A glutamate on one helix of the target, a DUF5753 domain-containing protein from Embleya hyalina, sat among aromatic, aliphatic and hydroxyl side chains of the starting nanobody. Binder residues are numbered sequentially here, not by an antibody scheme.

Target: MGIRMSENLADLANRCRAADGLLKVSLREMREELGYGKLGKWVLVALAEALQAEQIGSIPLWILDPRINDEPRQEQTIWLYDIAEGSGFAQAMEIAADPTQYEDSAIRDVYDRLVVDEVGMTAEQKLARIRRLCDS

Starting nanobody: QVQLQESGGGLVQPGGSLRLSCAASGSSFIPFKMGWYRQVPGKERELVATISTTRLTNFADSARGRFTISRGNAKNTVYLQMNNLKPEDTAVYYCWSKESRYTPENTWGQGTQVTVSS

Backbone model:
């Protein structure tokens, strides 16, 4: 039996994926998984980098921004989400963080994917949507 | 800290194509966003295209439909394929990167000249 010192958030990322790609965690839990004894703004930077290395996003963004959350507390929570290929949720979170960085059509495309994916689509339905976009 | 190096610029005839490449170094993880801006002398630097780690893209109207952007995360590289080039596409093209999802810092390359002339 080996004891592993955690130097990353891979185990947390796997938990997020096992929780259907969306997981609520505390800063205490994240700090402990990354192996830090106390929580400070430098730990926030380390947490953010470790999440990005695992292709995991988080909301709200300000909790892991040391310029805004300069007195972090262990009880603060965030939502982690898997950045899966084609994830409409992850793309929506990017847009919501600063929609002025995106053109109207990019925003509309992400919105359309989220609404349509809730219902599910046959191949014919997807083709009809493509034709509509091409006829505009 | 992150350093960006562009390549692929040059002279091309109207209607022609060019492929720009940019490699990021000096970072141990994949930049959140990478992309391209361009600048014509006497004008402000303007967006051409960006792509994020979720593959979400953003194009200026002038580029949409003619340009495509892609990234190779394993190499921290971004590519801009420019087709059907027009004289008004003549500019210095700058690679751009936003390293962190959480903080606002941007990194710029040194620029590569693209000239579209008959």
């Amino acid at each position: 039996m080996g004891i592993r010192m955690s130097e990353n958030l891979a185990d947390l990322a796997n938990r997020c994926r096992a929780a259907d790609g969306l997981l609520k965690v505390s800063l205490r839990e994240m700090r402990e998984e990354l192996g830090y004894g106390k929580l400070g703004k430098w730990v926030l930077v380390a947490l953010a980098e470790a999440l990005q290395a695992e292709q995991i996003g988080s909301i709200p963004l300000w909790i892991l921004d040391p310029r805004i959350n300069d007195e972090p507390r262990q009880e603060q929570t965030i939502w982690l989400y898997d950045i899966a290929e084609g994830s409409g949720f992850a793309q929506a979170m990017e847009i919501a963080a600063d929609p002025t960085q995106y053109e109207d059509s990019a925003i509309r495309d992400v919105y359309d994917r989220l609404v349509v994916d809730e219902v599910g689509m046959t191949a014919e339905q997807k083709l009809a949507r493509i034709r509509r976009l091409c006829d505009s | 800290q992150v350093q960006l190096q562009e390549s692929g610029g040059g002279l091309v005839q109207p209607g022609g194509s060019l492929r720009l490449s940019c490699a990021a170094s000096g970072s141990s993880f994949i930049p959140f966003k990478m992309g391209w801006y361009r600048q014509v002398p006497g004008k402000e630097r303007e967006l051409v295209a960006t792509i994020s780690t979720t593959r979400l893209t953003n194009f200026a109207d002038s580029a949409r439909g003619r340009f495509t952007i892609s990234r190779g995360n394993a190499k921290n590289t971004v590519y801009l394929q420019m087709n059907n080039l027009k004289p008004e596409d003549t500019a210095v093209y700058y690679c751009w990167s936003k390293e962190s999802r959480y903080t606002p810092e941007n990194t710029w390359g040194q620029g590569t000249q693209v000239t579209v002339s008959s």

That glutamate was Glu94, and the site also stretched to the target's Gln52 and Glu103. All structures were modelled, and every verdict on binding is a prediction drawn from them, not a measurement. Each mutant was compared with the parent sequence, the best design up to that point.

## N58D and R101L

The binder's Asn58 hydrogen-bonded to the target backbone at Gln101 and Glu103, while its Arg101 touched target Gln52 and Leu61. The mutant was predicted to bind more weakly. Asp58 lost those bonds and sat near the like-charged Glu103, and Leu101 kept only Leu61. Either loss could have mattered.

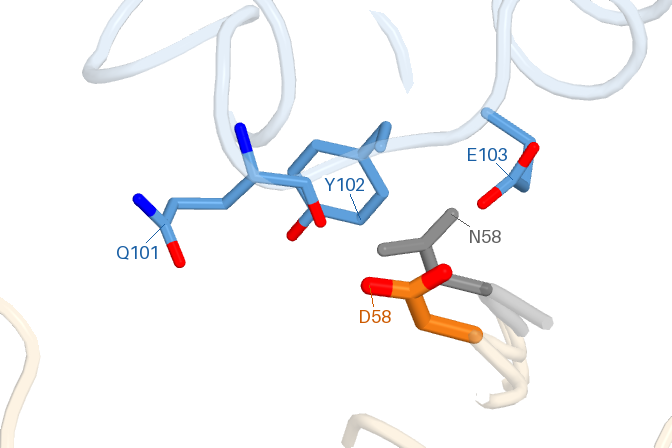
N58D beside target Gln101, Tyr102 and Glu103, with the old side chain gray, the new one orange and the target blue. Here and below, any dashes link polar atoms that lie close in one sampled model; the text counts only contacts that most of the models share.

## I30P and N58D

N58D returned alongside a mutation of binder Ile30, whose backbone bonded to target Gln52. The modelled interface improved, and both were carried forward. Pro30 kept that bond, perhaps stiffening CDR1. This time Asp58 bonded to the target's Glu103 backbone and reached Ala106, while framework Arg64 formed a salt bridge with target Asp109.

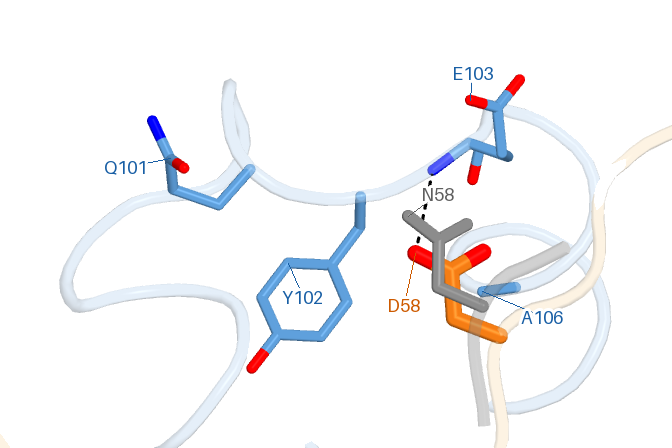
N58D with target Gln101, Tyr102, Glu103 and Ala106.

## T54V and S100R

Thr54 in CDR2 hydrogen-bonded to target Glu94, and Ser100 in CDR3 grazed target Gln52. The calculation disfavored this pair. Arg100 gained a salt bridge to target Glu49, but Val54 had no hydroxyl to offer Glu94, possibly the greater cost.

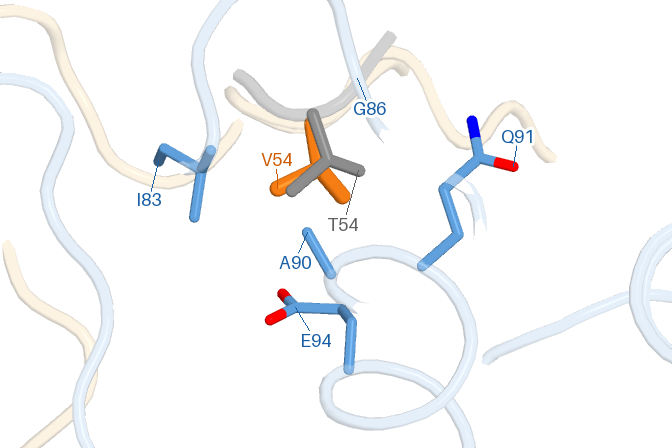
T54V among target Ile83, Ala90, Gln91 and Glu94.

## D58Q and R101L

Binder Asp58 lay against target Tyr102, Glu103 and Ala106, and binder Arg101 against Leu61. Predicted binding weakened. Leu101 added target Ala97, but Gln58 held only the target's Gln101 backbone, and binder Arg64 swapped Asp109 for Glu103. Glutamine may have been too long here.

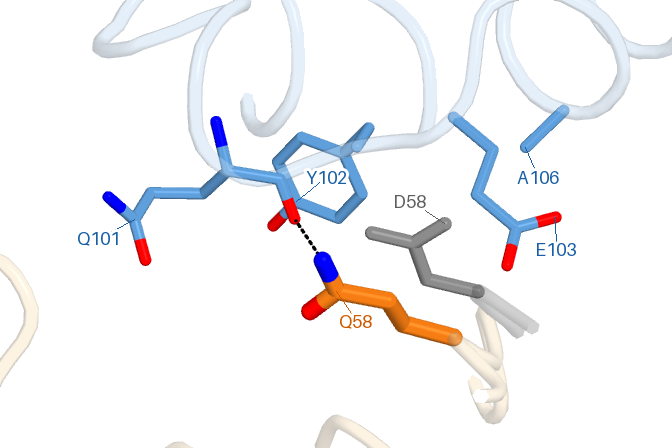
D58Q near target Gln101, Tyr102, Glu103 and Ala106.

## R101Y and Y102F

In CDR3, Arg101 rested on target Leu61, and Tyr102 on target Ala48, Leu64 and Asp65. The modelled interface deteriorated. Phe102 kept the same neighbors and Tyr101 even added a bond to the target's Ala97 backbone, so the contacts did not explain the result.

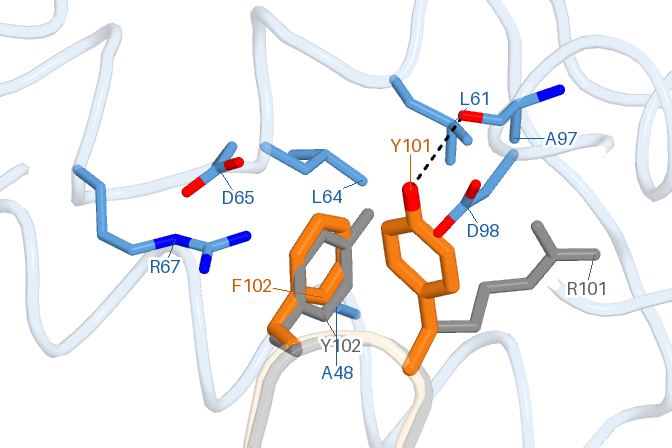
R101Y and Y102F near target Ala48, Leu61, Leu64 and Ala97.

## P30L and Y102R

Binder Pro30 bonded to target Gln52 through its backbone, and binder Tyr102 covered Ala48, Leu64 and Asp65. This mutant was predicted to bind far more weakly. Leu30 retained the bond and reached target Gln55, but Arg102 hardly met the patch. A flexible, charged chain probably replaced the ring poorly on this largely nonpolar surface.

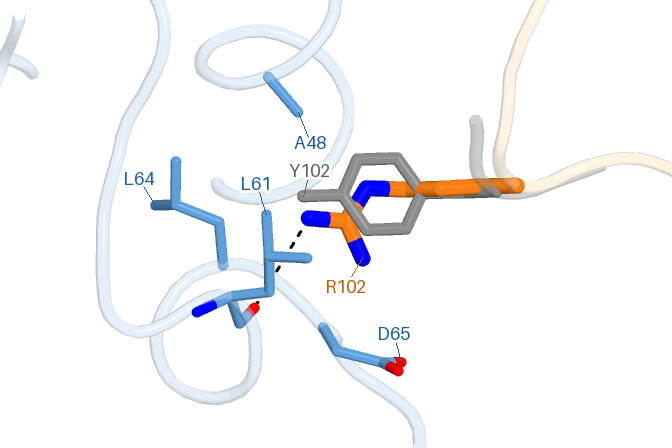
Y102R facing target Ala48, Leu61, Leu64 and Asp65.

## T54S and P104N

Binder Thr54 touched target Ile83 and Ala90 and bonded to Gln91 and Glu94, whereas binder Pro104 had no lasting partner. The calculation favored the mutant, making it the parent sequence. Ser54 kept both bonds and added a backbone-to-backbone one with target Gly86; Asn104 only brushed target Arg67. Shedding a methyl may have let CDR2 settle closer, though neither mutation was tested alone.

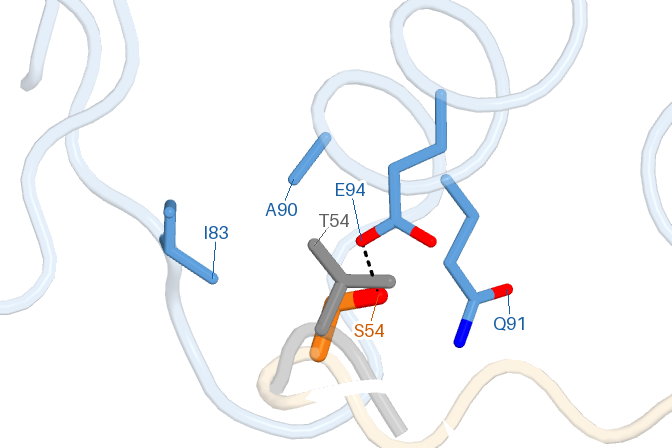
T54S among target Ile83, Ala90, Gln91 and Glu94.

## S54L and S100H

Binder Ser54 linked target Gly86, Gln91 and Glu94, while Ser100 skimmed Gln52. Predicted binding became far weaker. The model could not place this nanobody reliably, leaving no contacts to interpret. A bulky leucine without a hydroxyl plausibly misfit beside Glu94, but His100 may have contributed.

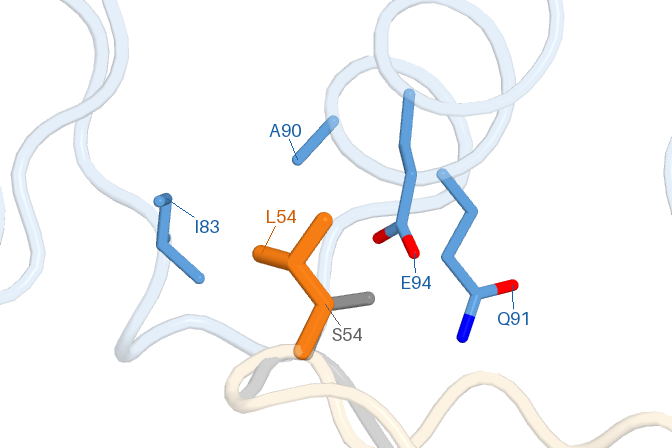
S54L with target Ile83, Ala90, Gln91 and Glu94.

## R55G and R101L

Binder Arg55 formed a salt bridge with target Glu85, and Arg101 touched target Gln52 and Leu61. The modelled interface was about as good as before, and the parent sequence stayed. Gly55 gave up the bridge, suggesting it was dispensable, while Leu101 preserved both of arginine's contacts.

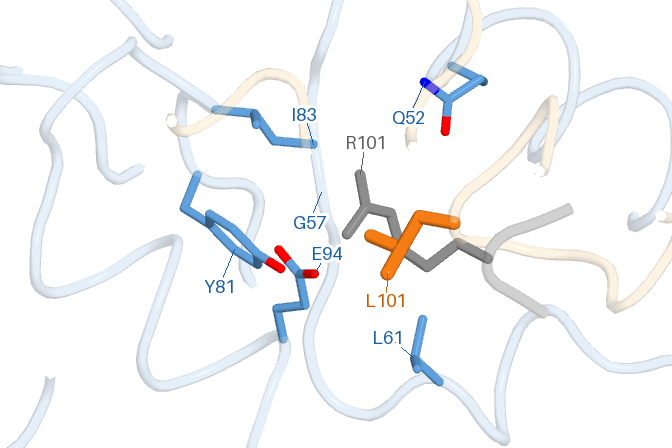
R101L near target Gln52, Leu61 and Tyr81.

## K33R and R101L

Lys33 in CDR1 hydrogen-bonded to target Tyr102, and binder Arg101 again met Gln52 and Leu61. The calculation showed no clear preference, so neither mutation was kept. Arg33 leaned on the tyrosine without bonding, and Leu101 held the old contacts. Binder Thr53 gained target Gln55 as Pro30 and Glu99 released Gln52, perhaps an even trade.

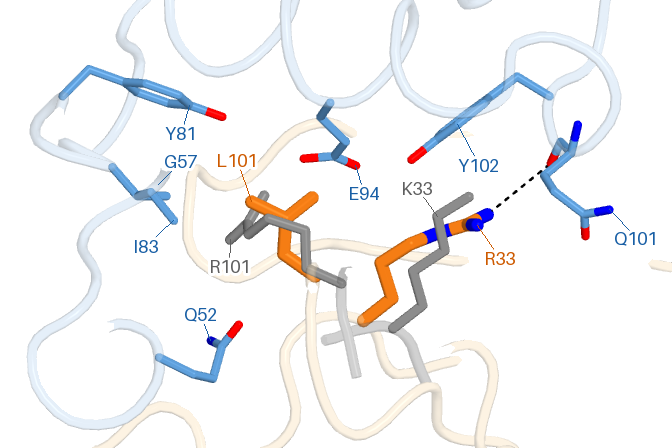
K33R and R101L with target Gln52, Gln101 and Tyr102.

## K33R and D58N

Binder Lys33 and Asp58 both touched target Tyr102, with Asp58 also bonding to the Glu103 backbone. The mutant was predicted to bind more tightly and became the parent sequence. Arg33 and the restored Asn58 each bonded to the target's Gln101 backbone, and Asn58 kept Glu103. Supplying hydrogen-bond donors and removing a negative charge likely suited this acidic region.

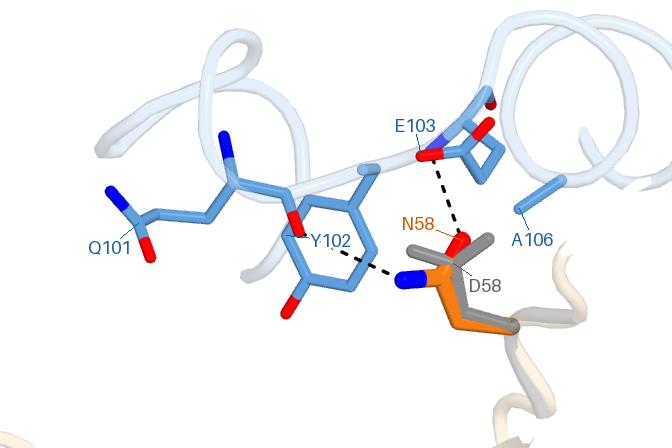
D58N beside target Gln101, Tyr102, Glu103 and Ala106.

## R33E and R101D

Binder Arg33 engaged target Gln101 and Tyr102; binder Arg101 engaged Gln52 and Leu61. The modelled interface deteriorated sharply. The nanobody shifted, and both new residues were left with only glancing contact. Repulsion from an already acidic surface was a likely cause.

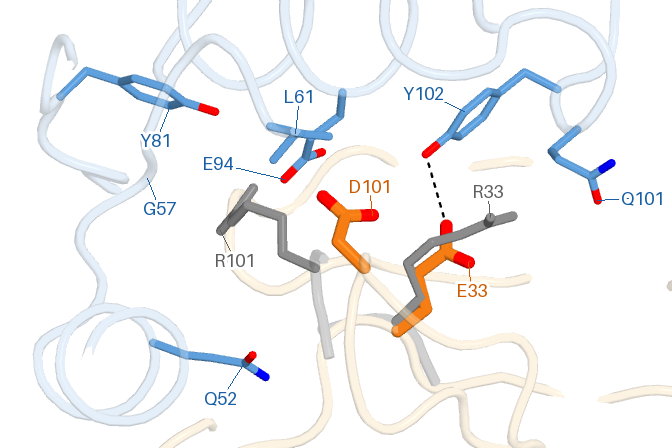
R33E and R101D near target Gln52, Leu61, Glu94 and Tyr102.

## R33K and T53I

Binder Arg33 bonded to the target's Gln101 backbone, and binder Thr53 lay against Gln55. This combination was disfavored by the calculation. Ile53 moved to target Ile83, Lys33 scarcely reached Gln101 or Tyr102, and binder Asn58 lost close packing with target Tyr102 and Glu103. Arginine's longer reach may have helped secure that loop.

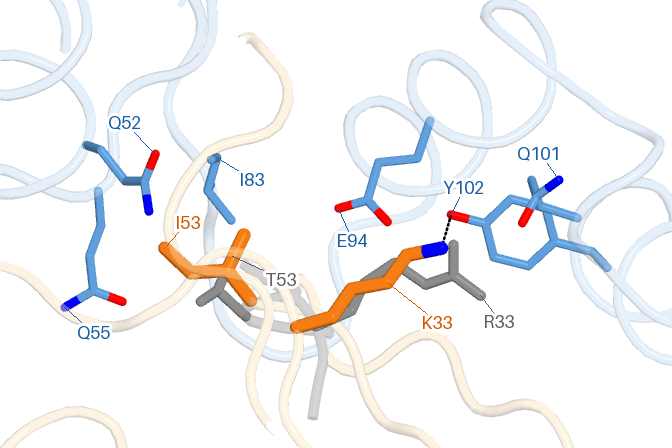
R33K and T53I with target Gln55, Ile83, Gln101 and Tyr102.

## S52T and F59S

Binder Ser52 hydrogen-bonded to target Glu94, while Phe59 only grazed Glu103 and Ser105. Predicted binding was essentially unchanged, and the parent sequence remained. Thr52 kept the bond and Ser59 stayed peripheral, consistent with either hydroxyl residue serving at position 52.

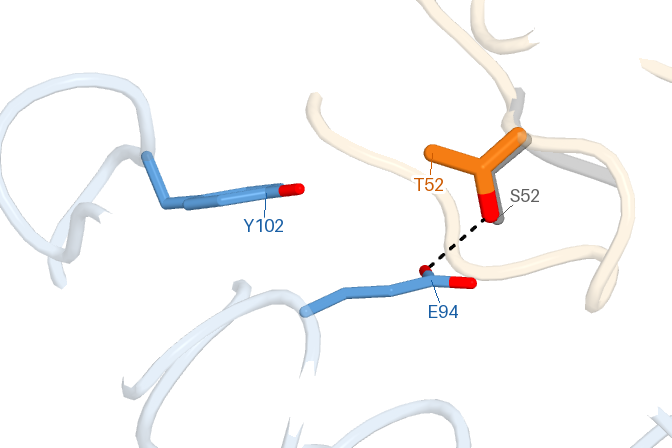
S52T beside target Glu94 and Tyr102.

## P30I and S100G

Binder Pro30 held target Gln52 by its backbone, and Ser100 lightly touched the same residue. Weaker binding was predicted. Ile30 and Gly100 preserved those contacts, but binder Arg101 slipped off target Leu61. Both mutations could have made their loops more flexible.

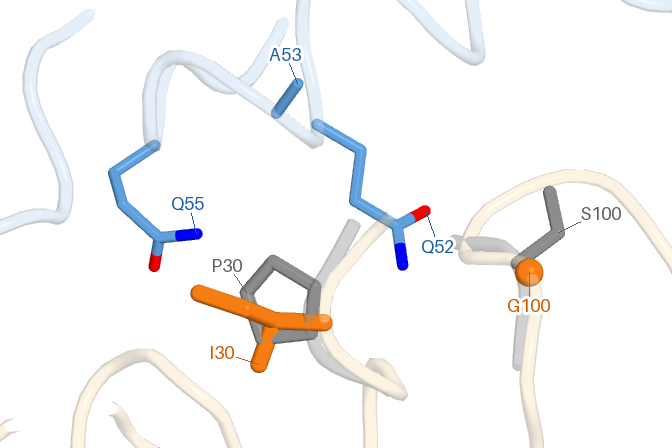
P30I and S100G near target Gln52, Ala53 and Gln55.

## What the predictions favor

The best design came from the K33R and D58N mutant. It differed from the start by I30P, K33R, T54S and P104N, had a confidently modelled interface, and was predicted to bind far more tightly.

Final nanobody: QVQLQESGGGLVQPGGSLRLSCAASGSSFPPFRMGWYRQVPGKERELVATISTSRLTNFADSARGRFTISRGNAKNTVYLQMNNLKPEDTAVYYCWSKESRYTNENTWGQGTQVTVSS

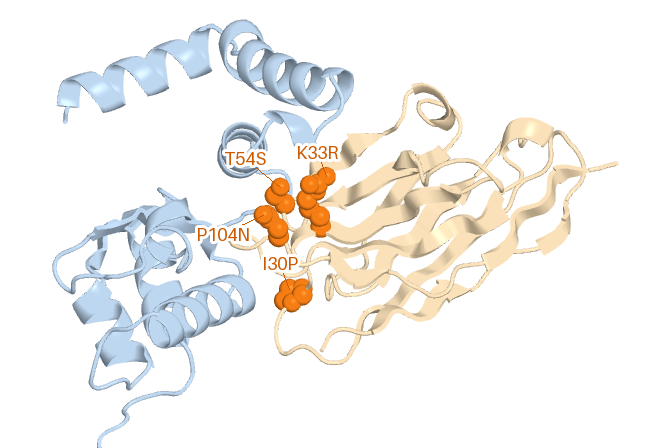
The final complex, with the target pale blue, the binder pale orange and the changed side chains as orange spheres.

Around target Glu94, the predictions favor small hydroxyl side chains: serine or threonine at binder position 52 and serine at 54, with Leu56 providing nonpolar contact alongside. The target's Gln101 to Glu103 stretch appears to suit hydrogen-bond donors, Arg33 and Asn58 together. Target Gln52 takes backbone bonds from CDR1 and CDR3, with proline preferred at binder position 30. The patch of target Ala48, Leu61 and Leu64 suits the binder's Tyr102 ring, with arginine, or sometimes leucine, at 101.

Since the mutations came in pairs, these preferences are inferences. The calculations argue against nonpolar or bulky residues at binder position 54, glutamine at 58, losing the ring at 102, and acidic residues at both 33 and 101.